Interviewer: The target is a cytoplasmic protein from Listeria, possibly just one domain of it, with this sequence: MEALYQEIANQVNNVIPEDWSRLLLYSEMDQYRGATFFYYYPVEGKDPIYSLDIEDMEHIDMDEVQNGLSNLNGLLRDLWFLFIDNKQEPWKSLNLSLDSEGKFNIQYSYDDLEKDGYDYIERAKIWKYEKLGILANIKDVSDCKLIEKYKKDASKKK

The starting minibinder is: MKILEKKIKKTDDKTYKLFHLKLDDGSEIYQLYIFDKKQGIFESYIAEDLDFPEIKEVYKIIYEN

Predicted structure:
Amino acid sequence: MEALYQEIANQVNNVIPEDWSRLLLYSEMDQYRGATFFYYYPVEGKDPIYSLDIEDMEHIDMDEVQNGLSNLNGLLRDLWFLFIDNKQEPWKSLNLSLDSEGKFNIQYSYDDLEKDGYDYIERAKIWKYEKLGILANIKDVSDCKLIEKYKKDASKKK
Amino acid sequence: MKILEKKIKKTDDKTYKLFHLKLDDGSEIYQLYIFDKKQGIFESYIAEDLDFPEIKEVYKIIYEN
């Protein structure tokens, strides 16, 4: 397991084209589908950078970045299969944090992804709100409505 | 593991990458990666054959368009 954590950390670092101070990664997996993304905080600059936006940066080969993100997802799939191979219930989602000093944290969730009625795009927007403090696009009424609904639903579950 | 076939299809909004792989035990799988720039998301699928709905749909996009 720790060897695979090191491979994941190395692959995220390989995709990031600049010095960074910390990153937050999210992955969802089931038997057939996966989705993996991260945000990283550049040493220079204020805003975190979305993994899918790296390909738009100057002097970046889009195909190389996309291959790197695909390989990263493959490592998360390997981690998912490792639970199966160890006769454990596989995780359904995870959150991973890493900083430039090597502090590594991973938290698994076994909750059904659809339990609250959000689809993947909605879950990703909620994740950005919760983990990064980034409000939905204030010009997008549907994003604002999603976050307001999420806040209301979260208060009811307590 | 051996790549039997790799196909990349780029549309206005999406990039599809489909891999047909032969594993070390002789079995075969398909891996599909979807990069959706319009929605800003990345998804992947893995299946044992082309009957899996998401892979079947992309196979048509790659080979029939």
């Amino acid at each position: 397991m720790e060897a695979l954590y090191q491979e994941i950390a190395n692959q995220v670092n390989n995709v990031i084209p600049e010095d960074w101070s910390r990153l937050l990664l999210y992955s969802e997996m089931d038997q057939y589908r996966g989705a993996t993304f991260f945000y990283y905080y550049p040493v220079e600059g204020k805003d975190p950078i979305y993994s899918l936006d790296i390909e738009d940066m100057e002097h970046i080969d889009m195909d190389e970045v996309q291959n790197g993100l695909s390989n990263l997802n493959g490592l998360l799939r390997d981690l998912w299969f490792l639970f199966i191979d160890n006769k454990q219930e596989p995780w359904k989602s995870l959150n991973l944090s890493l900083d430039s000093e090597g502090k590594f944290n991973i938290q698994y969730s076994y909750d059904d992804l659809e339990k609250d009625g959000y689809d993947y795009i909605e879950r990703a927007k909620i994740w950005k709100y919760e983990k990064l403090g980034i409000l939905a696009n204030i010009k997008d009424v549907s994003d604002c409505k999603l976050i307001e609904k999420y806040k209301k639903d979260a208060s009811k579950k307590k | 593991m051996k790549i039997l076939e790799k196909k990349i299809k780029k549309t206005d909004d999406k990039t599809y990458k489909l891999f047909h792989l032969k594993l070390d035990d002789g079995s075969e799988i398909y891996q599909l990666y979807i990069f959706d720039k319009k929605q800003g998301i990345f998804e992947s699928y893995i299946a044992e054959d082309l009957d899996f709905p998401e892979i079947k749909e992309v196979y048509k996009i790659i080979y029939e368009n």

Designer: Every structure and every effect on binding here is a computational prediction, not a measurement.

Interviewer: What does F35Y/F42Y do to the binder?

Designer: It is predicted to destabilize the complex severely. In the template, our best design so far, F35 lies against target L52, Q66 and L69, and F42 against target T36, L52 and N73. Burying new hydroxyls near those leucines may be costly, but the variant has no reliable pose to show it.

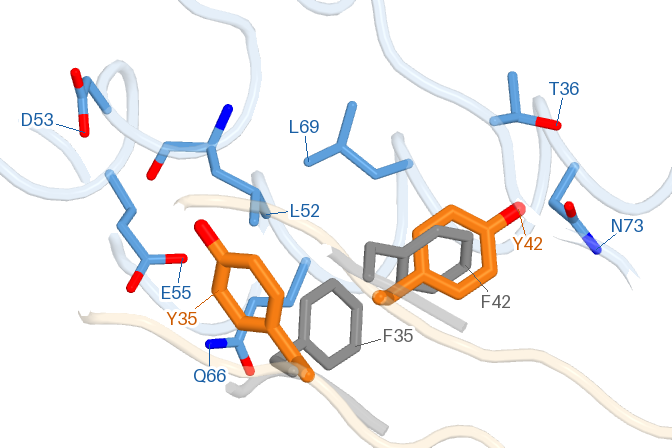
F35Y/F42Y laid onto the template's pose near target L52, L69 and N73, with old side chains gray, new ones orange and target residues blue. Throughout, dashed lines are the polar contacts of just the one model drawn; the description keeps to bonds found in a majority of the models.

Interviewer: What about Y33F/G40K?

Designer: This pair is predicted to strengthen binding and becomes the template. F33 rests on target S70 as the tyrosine does. K40 keeps glycine's backbone hydrogen bond to target Y50, adds one to the L52 backbone, and forms salt bridges with target D53 and D56, while binder K37 loses its bridge to D56. A positive charge suits that acidic patch and probably explains the gain, though neither substitution is tested alone.

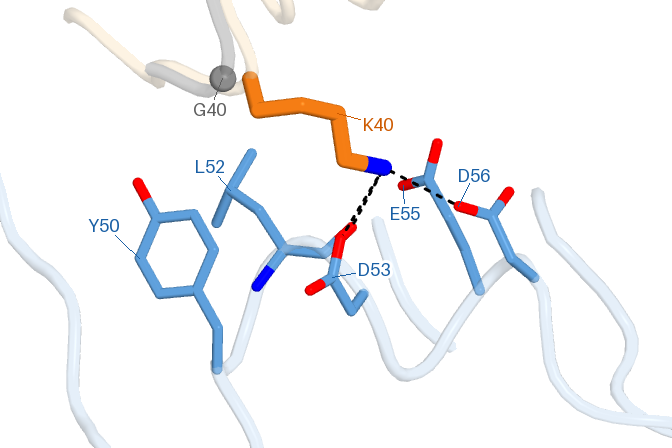
G40K beside target Y50, L52, D53 and D56.

Interviewer: How does F33M/F35A/Y45V/I46V fare?

Designer: Binding is predicted to weaken sharply, and no dependable pose emerges. The original side chains cover target S70, the L52 and L69 patch, R33, and Y32 with F81, respectively. Trimming all four plausibly removes too much packing surface.

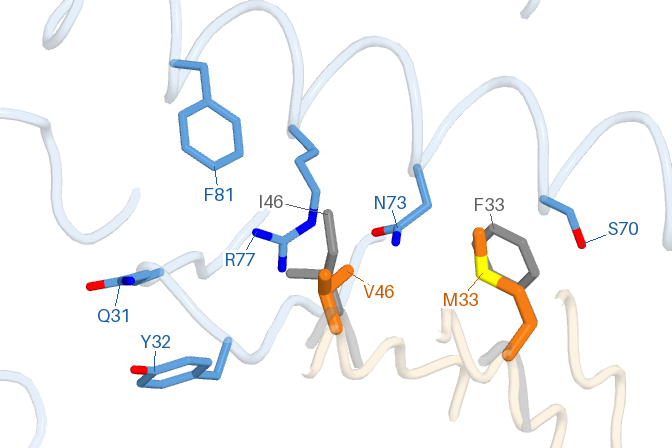
I46V and F33M near target Y32, F81 and S70.

Interviewer: And K10R/Q39R/K40Y/F42V?

Designer: That is predicted to be very harmful. R10 gains contacts with target M62 and Q66, and V42 packs against target L52 and L69. However, Y40 gives up both of lysine's salt bridges, and R39 puts a positive charge near target R33. Poorer charge matching is a likely cause.

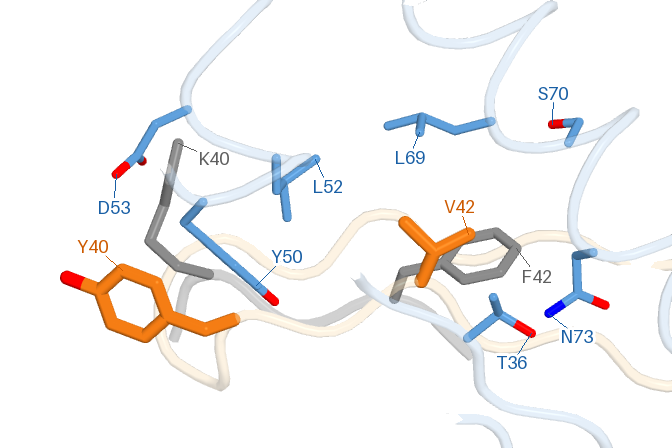
K40Y and F42V near target Y50, L52, D53 and L69.

Interviewer: What happens with E5N/K17R/F42L?

Designer: The prediction is a much less stable complex, with no trustworthy pose. In the template, E5 makes no lasting contact, K17 only grazes the target helix around N67, and F42 sits on target L52 and N73. Those contacts don't reveal which substitution is responsible.

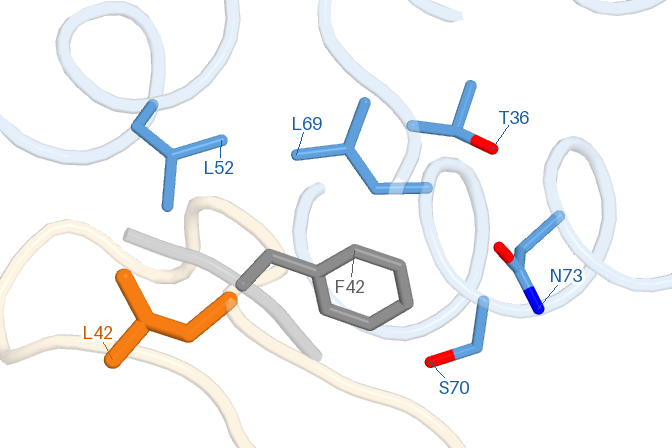
F42L laid onto the template's pose near target L52, L69 and N73.

Interviewer: Suppose we take F35M/F42I/I46V.

Designer: It is predicted to weaken binding greatly, and its placement is uncertain. Both phenylalanine rings on target L52 disappear, and the side chain against target Y32 and F81 shortens. Together, these changes may loosen the hydrophobic fit.

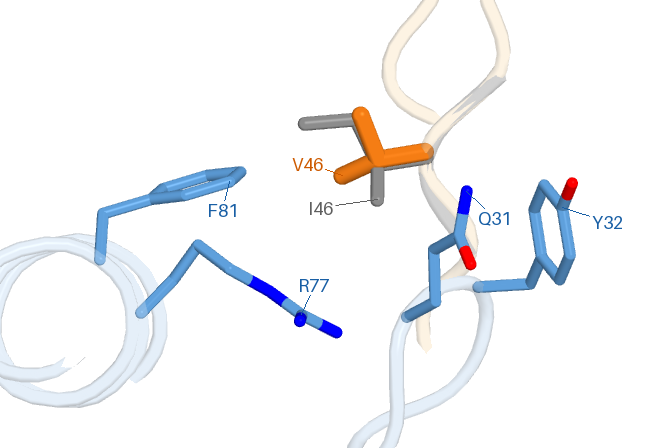
I46V laid onto the template's pose near target Y32 and F81.

Interviewer: What comes of K10R/K17R/Y45F/V58A?

Designer: These are predicted to stabilize the complex, and all four carry forward. R10 retains lysine's salt bridge to target D63, adding packing on M62 and a hydrogen bond to Q66. R17 turns a glancing contact into packing and a hydrogen bond with target N67. F45 still lies on target R33, and position 58, in the binder's helix, stays off the interface. Arginine's reach may help, although both arginines also appear in earlier variants that fare badly.

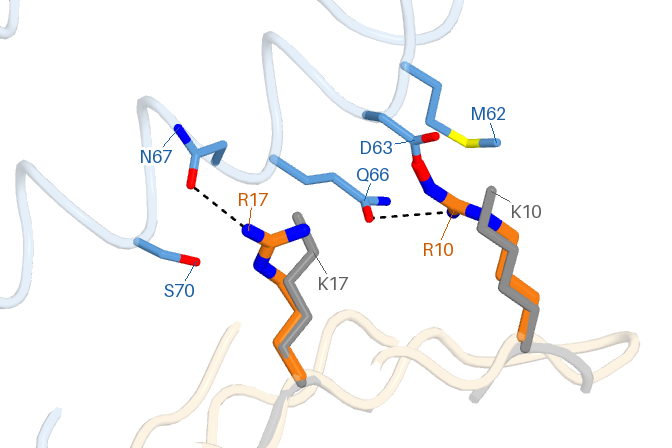
K10R and K17R facing target M62, D63, Q66 and N67.

Interviewer: Where does K37N/F45M lead?

Designer: To weaker predicted binding. Loop position 37 only brushes the target with either residue, but M45 loses the ring's packing on target R33. A flat aromatic face probably suits that arginine better. Binder R10 and R17 also trade hydrogen bonds for other contacts, which blurs the cause.

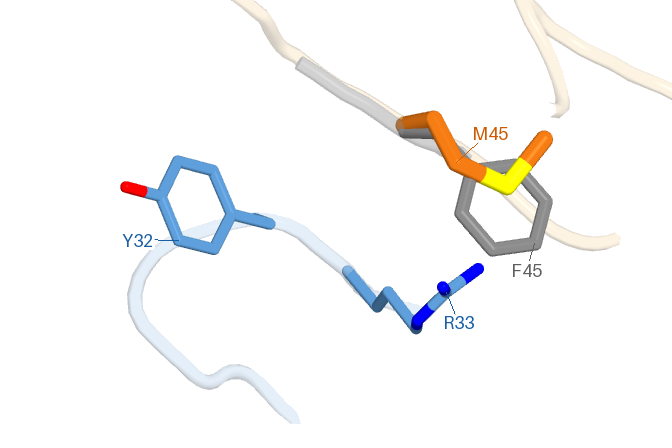
F45M beside target Y32 and R33.

Interviewer: How about F35Y/Q39W?

Designer: The pair is predicted to be harmful. Y35 gains hydrogen bonds to target Q66 and S70 but loses phenylalanine's packing on L52. W39 settles on target I121, which glutamine hardly reaches. The new contacts apparently fail to repay the lost packing or the cost of accommodating larger groups.

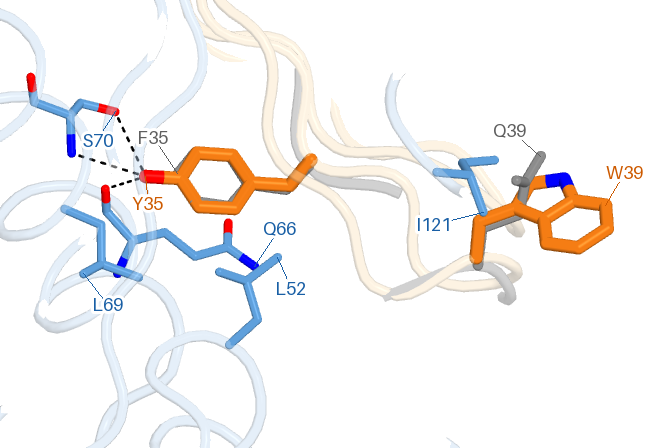
F35Y and Q39W near target L52, Q66, S70 and I121.

Interviewer: What is the effect of T15Q/F35M/S44Q?

Designer: It is predicted to destabilize the complex. Q44 preserves the backbone pairing with target G34 and the hydrogen bond to N73, and newly reaches target R77. But Q15 and M35 both stop packing on target Q66, and M35 also leaves L69. Thinner coverage of that helix may outweigh the gain.

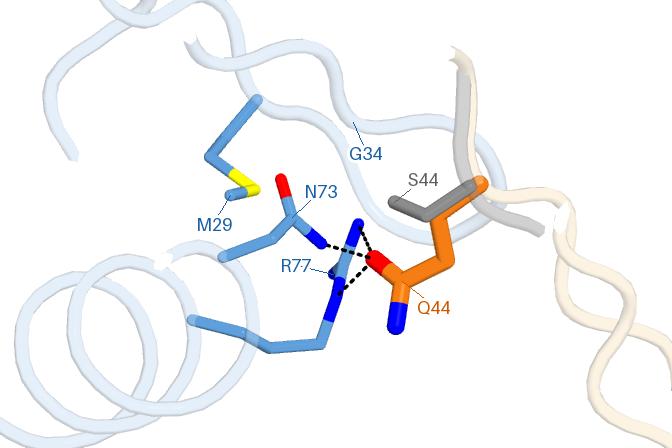
S44Q near target G34, N73 and R77.

Interviewer: And F35A/K40E/F42L/E43Q?

Designer: A large loss of binding is predicted, and the binder shifts position. A35 loses its contacts, Q43 drops the salt bridge to target R33, and L42 moves to target I121. E40 abandons target D53 and D56 for K128, consistent with repulsion from the acidic patch.

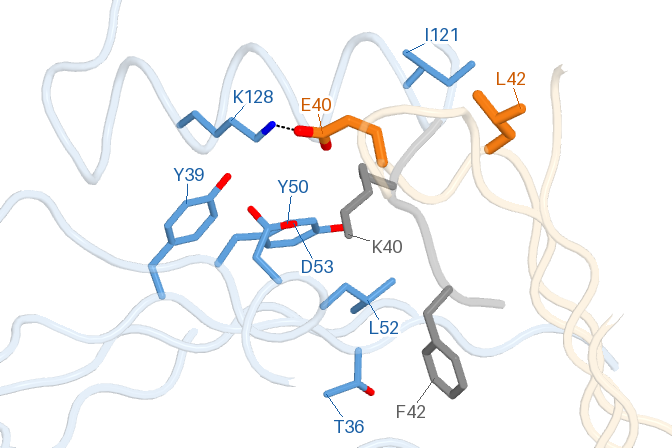
K40E and F42L with target L52, D53, I121 and K128.

Interviewer: What does Q39L/F42I/E43N give?

Designer: It is predicted to be highly harmful, leaving no convincing pose. Q39 has little contact to lose, but N43 cannot reproduce glutamate's salt bridge to target R33. Isoleucine, branched close to the backbone, may also fit poorly where F42 meets target T36, L52 and N73.

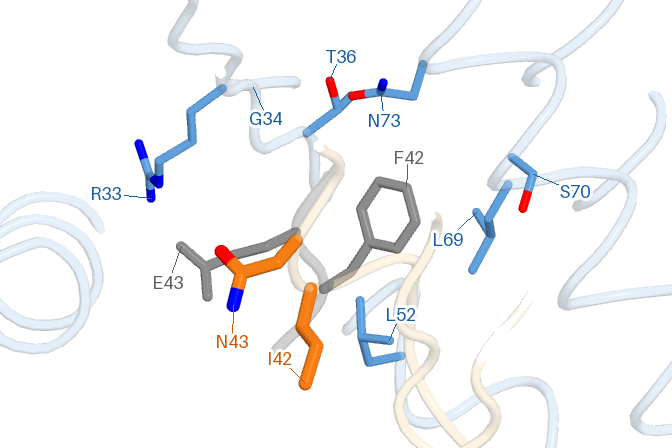
F42I and E43N laid onto the template's pose near target R33, T36 and L52.

Interviewer: How does T15Y/R17W compare?

Designer: It is predicted to be harmless, with no real gain, so the template stays. Y15 swaps threonine's hydrogen bond to target Q66 for packing on M62. W17 spreads over target D63, Q66 and N67, hydrogen bonding to Q66 instead of N67. Binder R10 loses its M62 and Q66 contacts, so the exchanges seem to cancel.

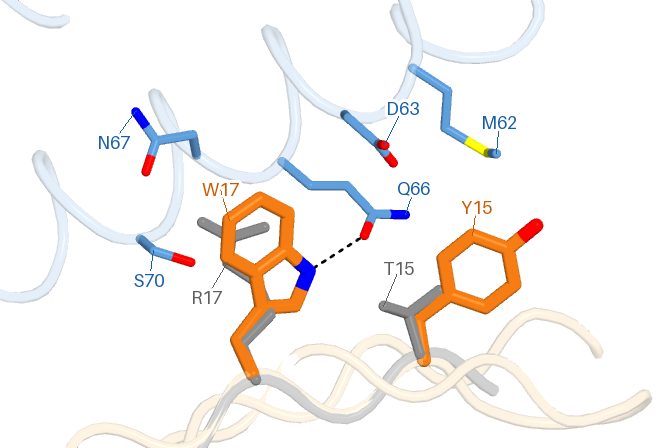
T15Y and R17W along target M62, D63, Q66 and N67.

Interviewer: What about I41T/F42L/A47H?

Designer: The combination is predicted to strengthen binding and becomes the template. T41 keeps contact with target Y120 but releases I121. L42 exchanges target T36 and N73 for L69 while holding L52, a natural match among leucines. H47 reaches target Y32, which alanine does not, and binder E43 gains packing on target Y120. F42L also occurs in two poor variants, so its value may depend on the accompanying substitutions.

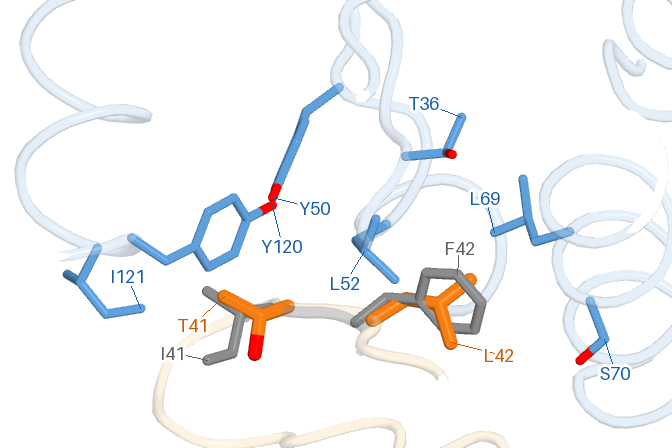
I41T and F42L near target L52, L69, Y120 and I121.

Interviewer: And K6T/F35L/T41W?

Designer: Binding is predicted to weaken. T6 loses a faint contact with target N67, L35 no longer reaches target L69, and W41 lies on target I121 instead of Y120. Binder R17 also loses hydrogen bonds to target N67 and S70, so the damage may be spread across several sites.

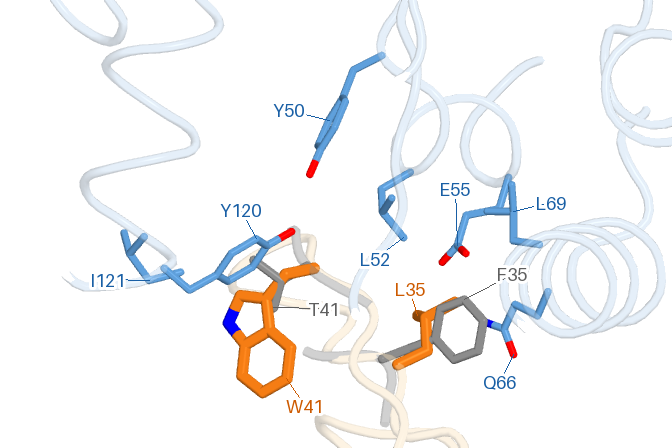
F35L and T41W near target L52, L69, Y120 and I121.

Interviewer: What follows from R10H/F33Y/F52S?

Designer: Predicted binding is essentially unchanged, and the template stands. Y33 covers target S70 and N73 just as phenylalanine does, while S52, in a binder loop, lets go of target Y32. H10 loses arginine's contacts, including the salt bridge to target D63, but binder R17 picks up that bridge, perhaps compensating.

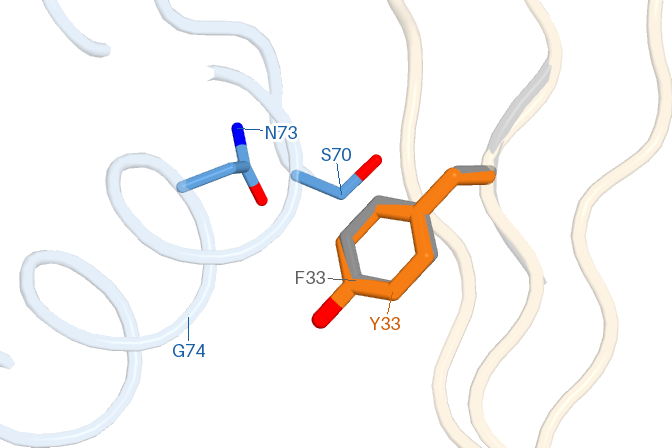
F33Y beside target S70, N73 and G74.

Interviewer: How does T41Y/F45D do?

Designer: It is predicted to destabilize the complex substantially. Y41 adds target I121 to its Y120 contact, and D45 replaces ring packing on target R33 with a salt bridge, so the contacts alone don't explain the size of the drop. Aspartate is poorly suited to strands, and an exposed bridge may be worth less than the ring.

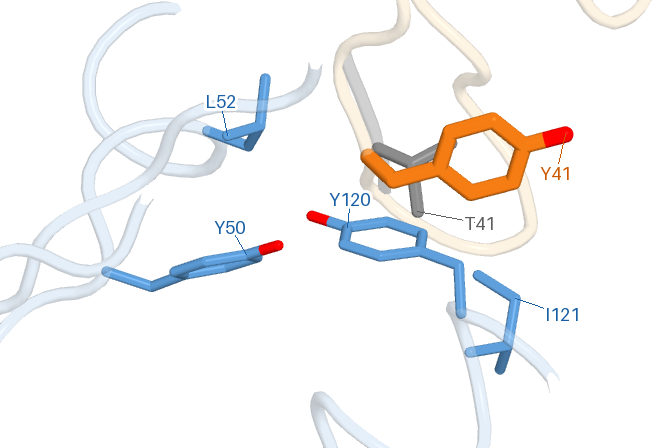
T41Y near target Y120 and I121.

Interviewer: What about F35L/L42G/E43D?

Designer: This is predicted to weaken binding markedly. D43 still bridges to target R33 but leaves Y120. L35 keeps only target Q66, and G42 has no side chain, so neither packs on target L52 or L69. Uncovering that hydrophobic patch is the likely cost, and glycine may loosen the strand too.

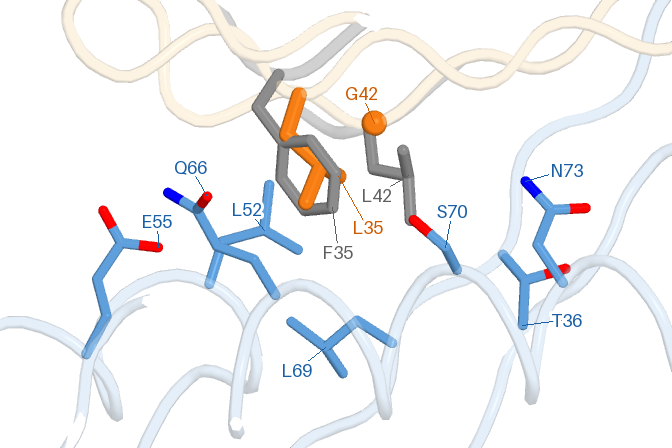
L42G and F35L near target L52, Q66 and L69.

Interviewer: And F35I/K40R/F52Y?

Designer: These are predicted to be neutral and are not carried forward. I35 loses target L69 but holds L52 and Q66, while binder L42 still covers both leucines. R40 keeps the salt bridge to target D53, though not D56, and Y52 stays on target Y32. Preserving each side chain's chemical character seems to suffice here.

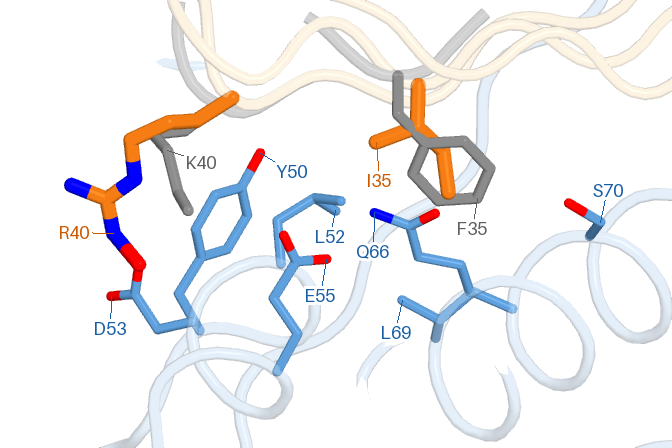
K40R and F35I near target Y50, L52, D53 and Q66.

Interviewer: Which design comes out best overall?

Designer: The one combining Y33F/G40K, K10R/K17R/Y45F/V58A and I41T/F42L/A47H. It is predicted to bind far more strongly than the start, with a confidently modelled interface. Its sequence is: MKILEKKIKRTDDKTYRLFHLKLDDGSEIYQLFIFDKKQKTLESFIHEDLDFPEIKEAYKIIYEN

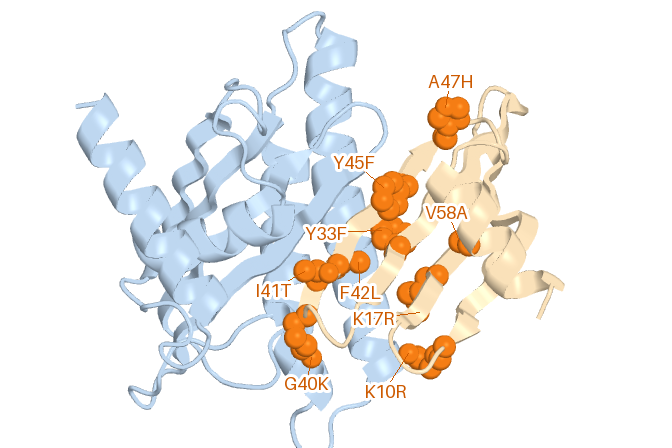
The final complex, with the target pale blue, the binder pale orange and side chains that differ from the start as orange spheres.

Interviewer: So what does this target want from a binder?

Designer: The predictions favor a binder strand paired with the target's, with S44 and I46 bonding to the backbones of target G34 and Y32. Beside it, they favor hydrophobic cover for target L52 and L69, best supplied here by binder F35 and L42. They also favor a positive side chain at binder position 40 for the acidic patch at target D53 and D56, and E43 plus an aromatic ring at 45 against target R33.

Around that core, the best design places arginines at 10 and 17 along the target helix, threonine at 41 on target Y120 and histidine at 47 on target Y32. Binder positions 10, 15, 17, 33 and 52 appear more forgiving.

The predictions disfavor variants with alanine or tyrosine at 35, glycine or beta-branched residues at 42, large rings at 41, or a loss of charge at 40 or 43. Since substitutions always come in groups, each preference is an inference, and extra hydrogen bonds or salt bridges do not reliably make up for lost packing.